Scientist: The target is small ribosomal subunit protein uS17c: MAKKETSGIVVSNKMNKTIVVAVKKQIPHKKYGKIITKTNKYYAHDSFNECCIGDRVKIQEIRPLSKNKRWNLIELITKK

The starting antibody Fv, numbered sequentially along each chain, is: VH: QVQLVQSGAEVKKPGASVKVSCKASGYMLTKYAIHWVRQAPGQGLEYMGWIKQSKGKINYAQKFQGRVTMTRDTSISTVYMEVRRLRSDDTAVYYCATFLPVDNVWGQGTLVTVSS VL: DIVMTQSPSSLSASVGDRVTITCRASQNIGDNLHWYQHEPGKAPKLLIYAADTLAGGVTSRFSGSGSGTDFTLTISTLQPEDFATYYCLQLYSSIPTFGGGTKVDIK

In silico complex, binder last:
């Protein structure tokens, strides 16, 4: 089974070698049928502290490095 | 496309210093950490350290702490790696690289020969 | 520093063979294990990242497995272009470390 990849915006880089990435996903509202946006936050490993708040990044799901950190940084997205 | 282009081969005597340059083209150099790796003849790859340009953050592998200095000139998208007090066992090909999987890019390598 | 122990240090194989190379980390690194191919005169080439994910443009003959401390690179059907030296690299810590390498020679 291929590991999940997703992209989002870095909202925190205060922890050493760890970024918090906000990932927005549009889902249908079960009862009303309209599209709503759900934001999930993921902890990702950034070994070299490469990210700044506001950066768009791609992260890959991994086997946990700690209880909360289940993702790796794999790309700093520089294209619009 | 991103490319890392290194300075040319050098021949040095023991006790001298060498400064190898690594220029990024098509790249925002300040966005990525630049890593330095060397390979001595008949030996494996050896990690030396990295420099993150935007914040001036630098980490050296313990073996090289005190002998290696990394610097940068963002106006020309270039990082430098200097090895001081050269010994014959510093003879190696030196590489600069970026290590994110999507942008995993290596320079062509710089041969540094240290001989009396 | 995290010590990466790679085995074997060398092996001889024929075209068509299945080749298996192992790498062990001195501590848990999760999936932060990457495999490189290195031919003399060329820069190293990323084959596998995050233990088991094939890098872009790399043939599916290469595969990786493992997590934590024990990792394996497999070449399913060795081809002439696969005779090279292979290295594992951990990117978990702020100072990466390579394994000692595995030279794959033609028999």
């Amino acid at each position: 089974m291929a590991k999940k990849e997703t992209s989002g915006i870095v909202v925190s880089n205060k922890m050493n070698k760890t970024i918090v990435v906000a990932v927005k996903k549009q889902i249908p509202h079960k009862k009303y049928g309209k599209i709503i946006t759900k934001t999930n936050k993921y902890y990702a490993h950034d070994s070299f502290n490469e990210c700044c708040i506001g950066d768009r990044v791609k992260i890959q799901e991994i086997r946990p490095l700690s209880k909360n950190k289940r993702w790796n940084l794999i790309e700093l997205i520089t294209k619009k | 496309q991103v490319q890392l282009v290194q300075s040319g081969a050098e021949v040095k005597k023991p006790g001298a210093s060498v400064k190898v340059s690594c220029k990024a083209s098509g790249y925002m150099l300040t966005k990525y950490a630049i890593h330095w790796v060397r390979q001595a003849p008949g030996q494996g790859l050896e990690y030396m350290g990295w420099i993150k340009q935007s914040k001036g953050k630098i980490n050296y592998a313990q073996k090289f702490q005190g002998r290696v200095t990394m610097t940068r000139d963002t106006s020309i998208s270039t990082v430098y790696m200097e090895v001081r007090r050269l010994r014959s066992d510093d003879t190696a090909v030196y590489y600069c690289a970026t290590f994110l999987p999507v942008d995993n890019v290596w320079g062509q390598g710089t041969l540094v020969t240290v001989s009396s | 520093d995290i010590v990466m122990t790679q085995s074997p240090s060398s092996l001889s194989a024929s075209v068509g063979d299945r080749v298996t190379i192992t790498c062990r980390a001195s501590q848990n690194i999760g999936d932060n294990l990457h495999w490189y191919q290195h031919e003399p005169g060329k820069a190293p080439k990323l084959l596998i990242y995050a233990a088991d994910t094939l890098a872009g443009g790399v043939t599916s003959r290469f595969s990786g497995s493992g997590s934590g401390t024990d990792f394996t690179l497999t070449i399913s059907t060795l081809q002439p272009e696969d005779f090279a030296t292979y290295y594992c690299l951990q990117l978990y810590s702020s100072i990466p470390t390579f394994g000692g390498g595995t030279k794959v020679d033609i028999k």

Every structure and binding outcome here is a prediction, with no measured affinity behind it.

Would arginine in place of heavy Leu100 be a step backward?

Colleague: Yes, predicted binding worsens. In CDR-H3, leucine packs against the target's strand from Leu73 to Leu76, while arginine cannot be placed with confidence. A long, charged side chain probably suits that largely hydrophobic stretch poorly.

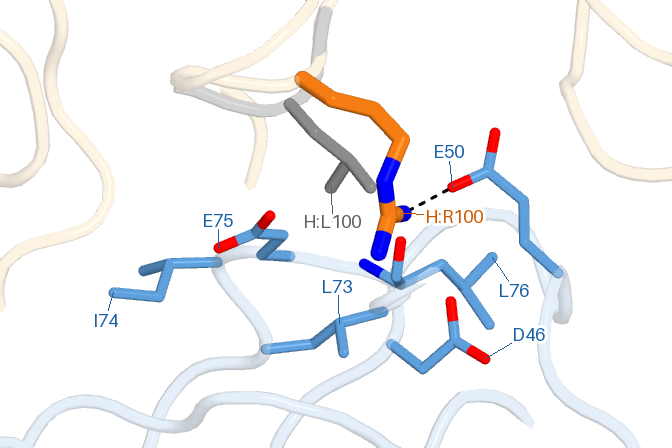
Arginine (orange) in place of heavy Leu100 (gray), near target residues (blue) including Glu50 and Leu73 to Leu76. These views use one predicted model apiece and draw its polar contacts as dashes; the description keeps to bonds found in a majority of the models.

Scientist: Should a candidate with glutamate in place of light Thr53 and asparagine in place of light Tyr92 bind worse than the parent?

Colleague: Yes, it is predicted to. Thr53, in CDR-L2, hydrogen-bonds to the target's Gln60. Tyr92, in CDR-L3, packs against the target's His45 and Leu65 and makes backbone hydrogen bonds to His45 and Ser47. Neither replacement has a reliable modelled position, and either could be responsible.

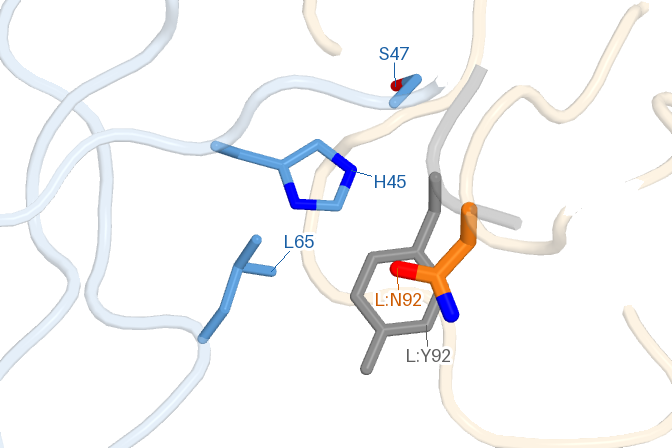
Asparagine in place of light Tyr92, with target His45, Ser47 and Leu65.

Scientist: Glutamine in place of light Tyr92, on its own, would impair recognition. True?

Colleague: Not true; predicted recognition stays steady. Glutamine only grazes the target's Lys17 and His45, and light Asn32 loses its hydrogen bond to the target's Asn72. Heavy Tyr27 gains packing on the target's Thr78, which may compensate. The tyrosine ring seems dispensable.

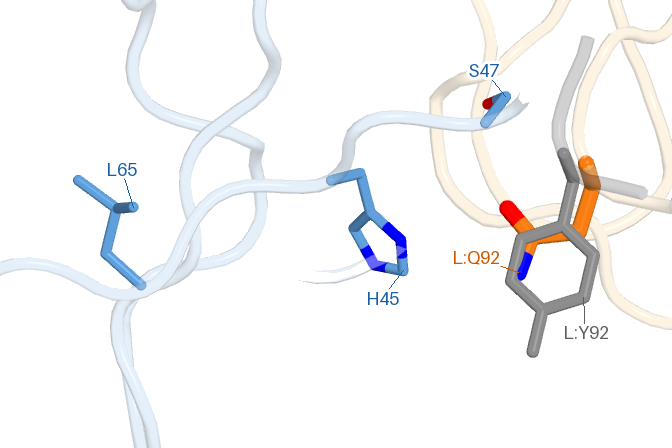
Glutamine in place of light Tyr92, with target His45, Ser47 and Leu65.

Scientist: Serine in place of light Thr53: gain, loss or wash?

Colleague: A predicted wash. Serine keeps a hydroxyl and the hydrogen bond to the target's Gln60, so threonine's methyl group apparently adds little.

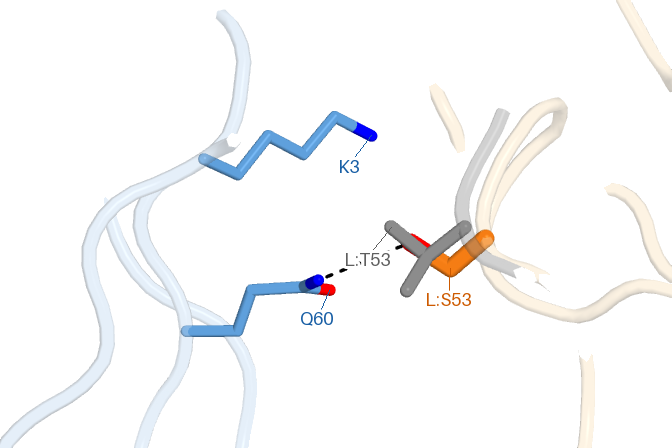
Serine in place of light Thr53, with target Lys3 and Gln60.

Scientist: Would tryptophan in place of light Asp31 set the binder back?

Colleague: No, the prediction is more like standing still. This CDR-L1 aspartate forms a salt bridge with the target's Lys3, hydrogen-bonds to its Arg63 backbone, and packs against Ile62 and Arg63. Tryptophan keeps only the packing, and the bond from light Asn32 to the target's Asn72 also goes. Perhaps the broad ring offsets those polar losses.

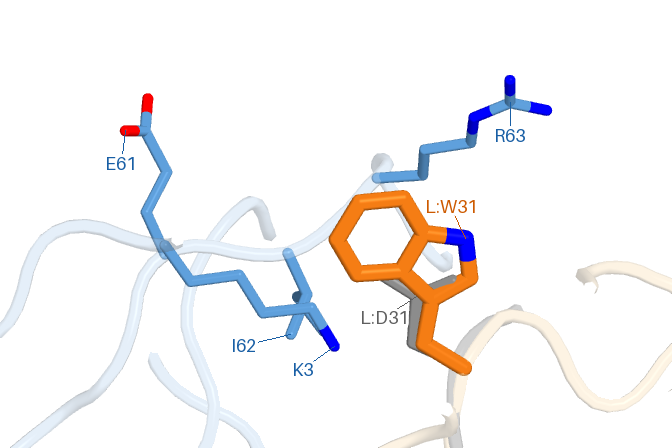
Tryptophan in place of light Asp31, with target Lys3, Ile62 and Arg63.

Scientist: In deciding what to keep, should we expect weaker binding with proline in place of heavy Val102?

Colleague: Yes, weaker than the parent in the prediction. Valine rests against the target's Glu75, but proline's placement is uncertain. Proline restricts the backbone and lacks an amide hydrogen, which may disturb how CDR-H3 lies along the target's strand.

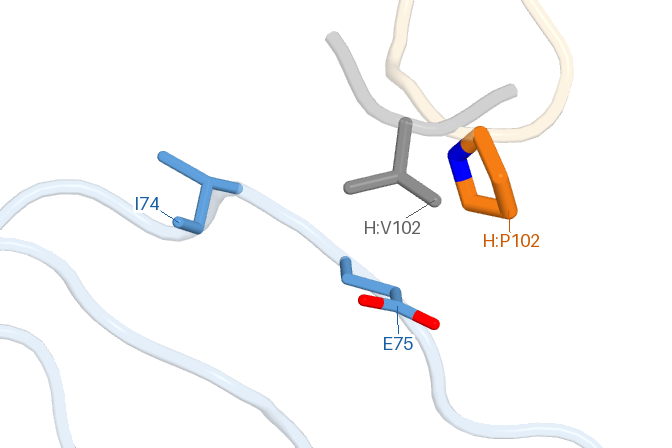
Proline in place of heavy Val102, with target Ile74 and Glu75.

Scientist: Is it true that valine in place of heavy Ala33 would impair recognition?

Colleague: Not true; predicted recognition improves. In CDR-H1, alanine packs against the target's Glu50 and hydrogen-bonds to it through the backbone. Valine retains both contacts and also reaches the target's Phe48, while heavy Leu100 gains packing on Glu50. The extra methyl groups probably fill space beside the aromatic ring. This candidate becomes the parent.

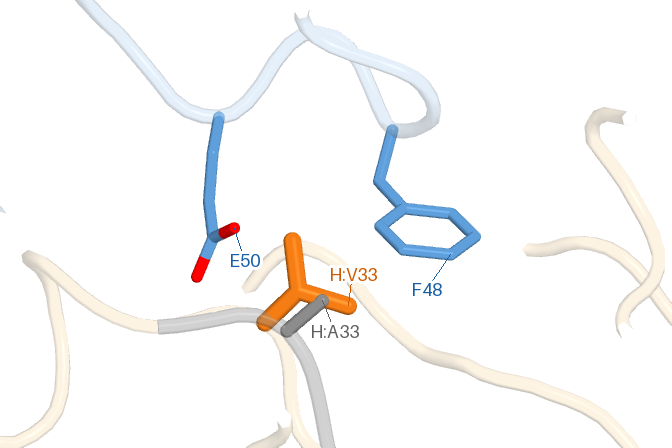
Valine in place of heavy Ala33, with target Phe48 and Glu50.

Scientist: A quick check on leucine in place of light Asn32: gain, loss or wash?

Colleague: A predicted gain. This CDR-L1 asparagine offers a hydrogen bond to the target's Asn72. Leucine trades it for packing against the target's His45, Leu65 and Asn72, suggesting that nonpolar contact is worth more here. The leucine joins heavy Val33 in the parent.

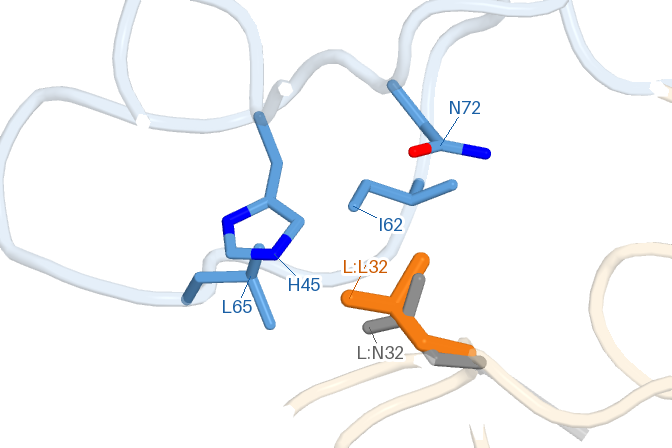
Leucine in place of light Asn32, with target His45, Leu65 and Asn72.

Scientist: Would isoleucine in place of that light Leu32 be a step backward?

Colleague: No, predicted binding holds level. Isoleucine touches the same target residues, and light Tyr92 picks up packing on the target's His45. Hydrophobic bulk seems to matter more than branching. Leucine stays.

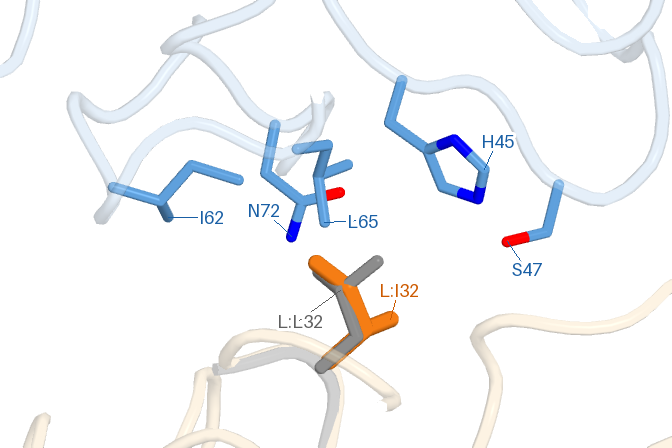
Isoleucine in place of light Leu32, with target His45, Leu65 and Asn72.

Scientist: Should tyrosine in place of light Pro96 bind worse than the parent?

Colleague: Yes, far worse, by prediction. This CDR-L3 proline packs against the target's Phe48, and tyrosine finds no dependable position. Heavy Val33, His35 and Trp50 and light Leu91 also surround that phenylalanine, so another large ring may not fit. Losing proline's rigidity could matter too.

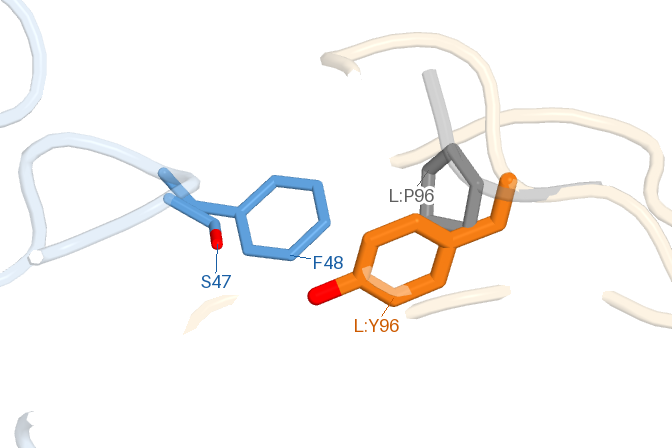
Tyrosine in place of light Pro96, with target Ser47 and Phe48.

Scientist: Arginine in place of heavy Lys57, together with leucine in place of heavy Pro101, would impair recognition. True?

Colleague: True, predicted recognition suffers greatly. At position 57, in CDR-H2, either residue just brushes the target's Asn49. Leucine keeps proline's packing on the target's Ile74 and adds a bond between their backbones, and light Tyr92 gains a backbone hydrogen bond to the target's Ser47. However, heavy Leu100 loses contact with the target's Ile74 and Glu75. CDR-H3 may shift, but these contacts hardly explain so large a drop, and neither change can be singled out.

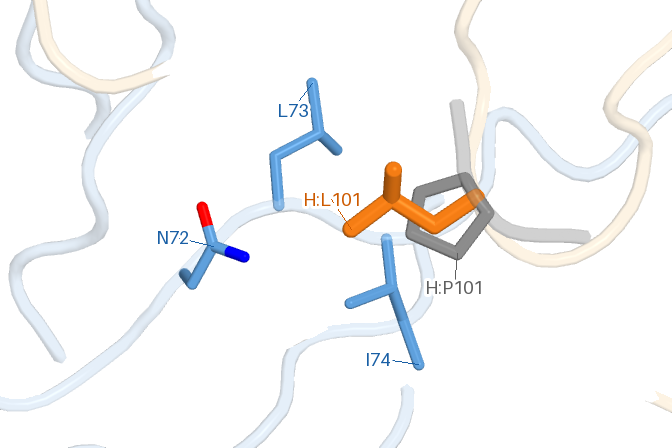
Leucine in place of heavy Pro101, with target Asn72, Leu73 and Ile74.

Scientist: Gain, loss or wash for phenylalanine in place of heavy Trp50?

Colleague: A wash, as modelled. Either ring at this CDR-H2 position packs against the target's Phe48, so the smaller one appears sufficient.

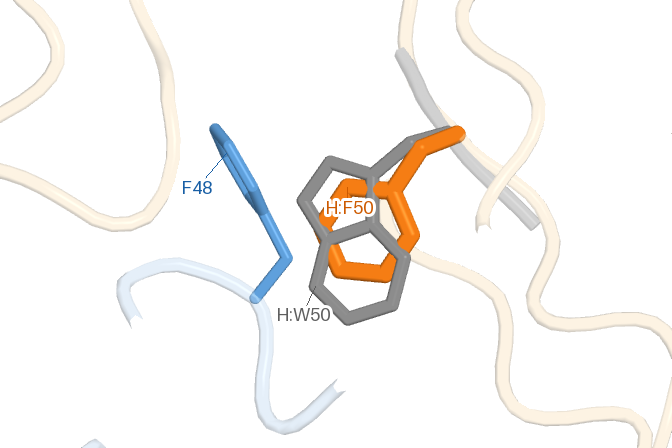
Phenylalanine in place of heavy Trp50, with target Phe48.

Scientist: Would serine in place of heavy Met28 move us backward?

Colleague: No, predicted binding stands still. This CDR-H1 methionine only skims the target's Thr78, and serine makes no lasting contact. Heavy Tyr32 loses packing on the target's Leu76, and heavy Leu100 on its Ile74, without evident cost.

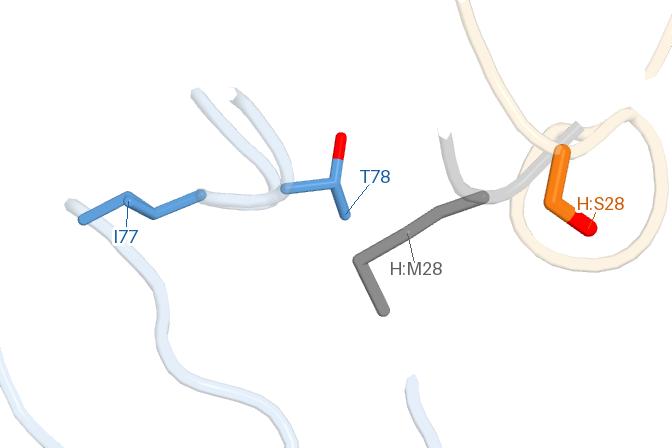
Serine in place of heavy Met28, with target Ile77 and Thr78.

Scientist: And should glycine in place of heavy Met28 bind worse than the parent?

Colleague: No, it is expected to bind about the same. Glycine also has no persistent target contact, which suggests that methionine contributes little at this edge of the interface.

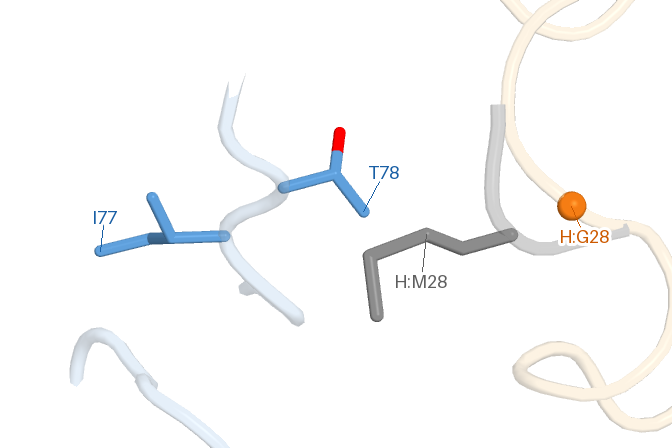
Glycine in place of heavy Met28, with target Ile77 and Thr78.

Scientist: True or false: leucine in place of heavy Trp50, plus phenylalanine in place of light Tyr49, would impair recognition?

Colleague: False; predicted recognition is steady. Leucine still packs against the target's Phe48, now joined by heavy Phe99. The framework tyrosine lightly touches the target's Glu5, Gln60 and Ile74, whereas phenylalanine settles against Ile74. Heavy Lys52 loses its hydrogen bond to the target's Glu50 backbone but gains packing on Asn49, and light Ser94 bonds to the target's Lys17. These shifts may cancel out, and the parent stays.

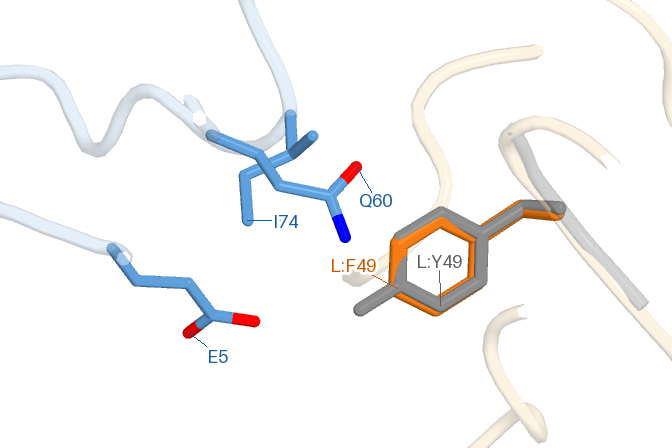
Phenylalanine in place of light Tyr49, with target Glu5, Gln60 and Ile74.

Scientist: What about glutamate in place of light Asp31 with alanine in place of light Leu91: gain, loss or wash?

Colleague: A predicted gain, and both changes are kept. Glutamate preserves the salt bridge to the target's Lys3 and the contacts with Arg63, but leaves Ile62. Alanine, in CDR-L3, retains the backbone hydrogen bond to the target's Ser47 while giving up packing on Phe48.

Elsewhere, heavy Val102 gains packing on the target's Ile74, heavy Asp103 bonds to its Leu76 backbone, and light Tyr92 gains a backbone bond to its Ser47. Heavy Lys52 loses its bond to the target's Glu50 backbone, and heavy Leu100 its packing on Ile74. The binder may seat itself differently, but neither change can take the credit alone.

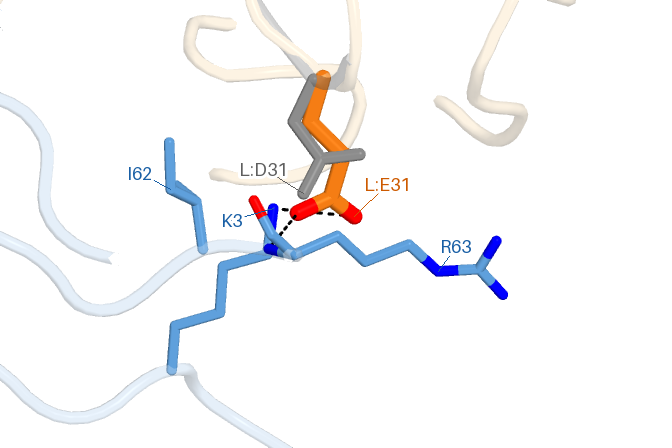
Glutamate in place of light Asp31, with target Lys3, Ile62 and Arg63.

Scientist: Which design is best overall?

Colleague: That last candidate, with heavy Val33 and light Glu31, Leu32 and Ala91. It is predicted to bind far better than the start, with a confidently modelled interface: VH: QVQLVQSGAEVKKPGASVKVSCKASGYMLTKYVIHWVRQAPGQGLEYMGWIKQSKGKINYAQKFQGRVTMTRDTSISTVYMEVRRLRSDDTAVYYCATFLPVDNVWGQGTLVTVSS VL: DIVMTQSPSSLSASVGDRVTITCRASQNIGELLHWYQHEPGKAPKLLIYAADTLAGGVTSRFSGSGSGTDFTLTISTLQPEDFATYYCLQAYSSIPTFGGGTKVDIK

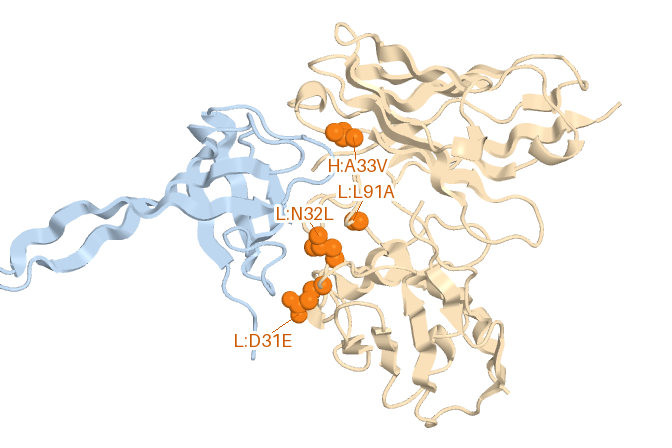
The final complex, with the target pale blue, the binder pale orange and side chains that differ from the start as orange spheres.

Scientist: So what does this target want from a binder?

Colleague: The predictions favor well-fitted nonpolar packing. Around the target's Phe48, that means valine at heavy 33, proline at light 96, and an aromatic residue or possibly leucine at heavy 50. Against its His45, Leu65 and Asn72, they favor leucine or isoleucine at light 32. Along its Leu73 to Leu76 strand, they favor keeping heavy Leu100, Pro101 and Val102.

Polar positions look more forgiving. Either threonine or serine at light 53 serves the target's Gln60. Glutamate at light 31 pairs with its Lys3, though the charge appears optional and the predicted gain comes only alongside light Ala91. Heavy 28 seems to matter little.

The predictions argue against arginine at heavy 100, proline at heavy 102 and especially tyrosine at light 96. They also disfavor heavy Arg57 paired with Leu101, and light Glu53 paired with Asn92.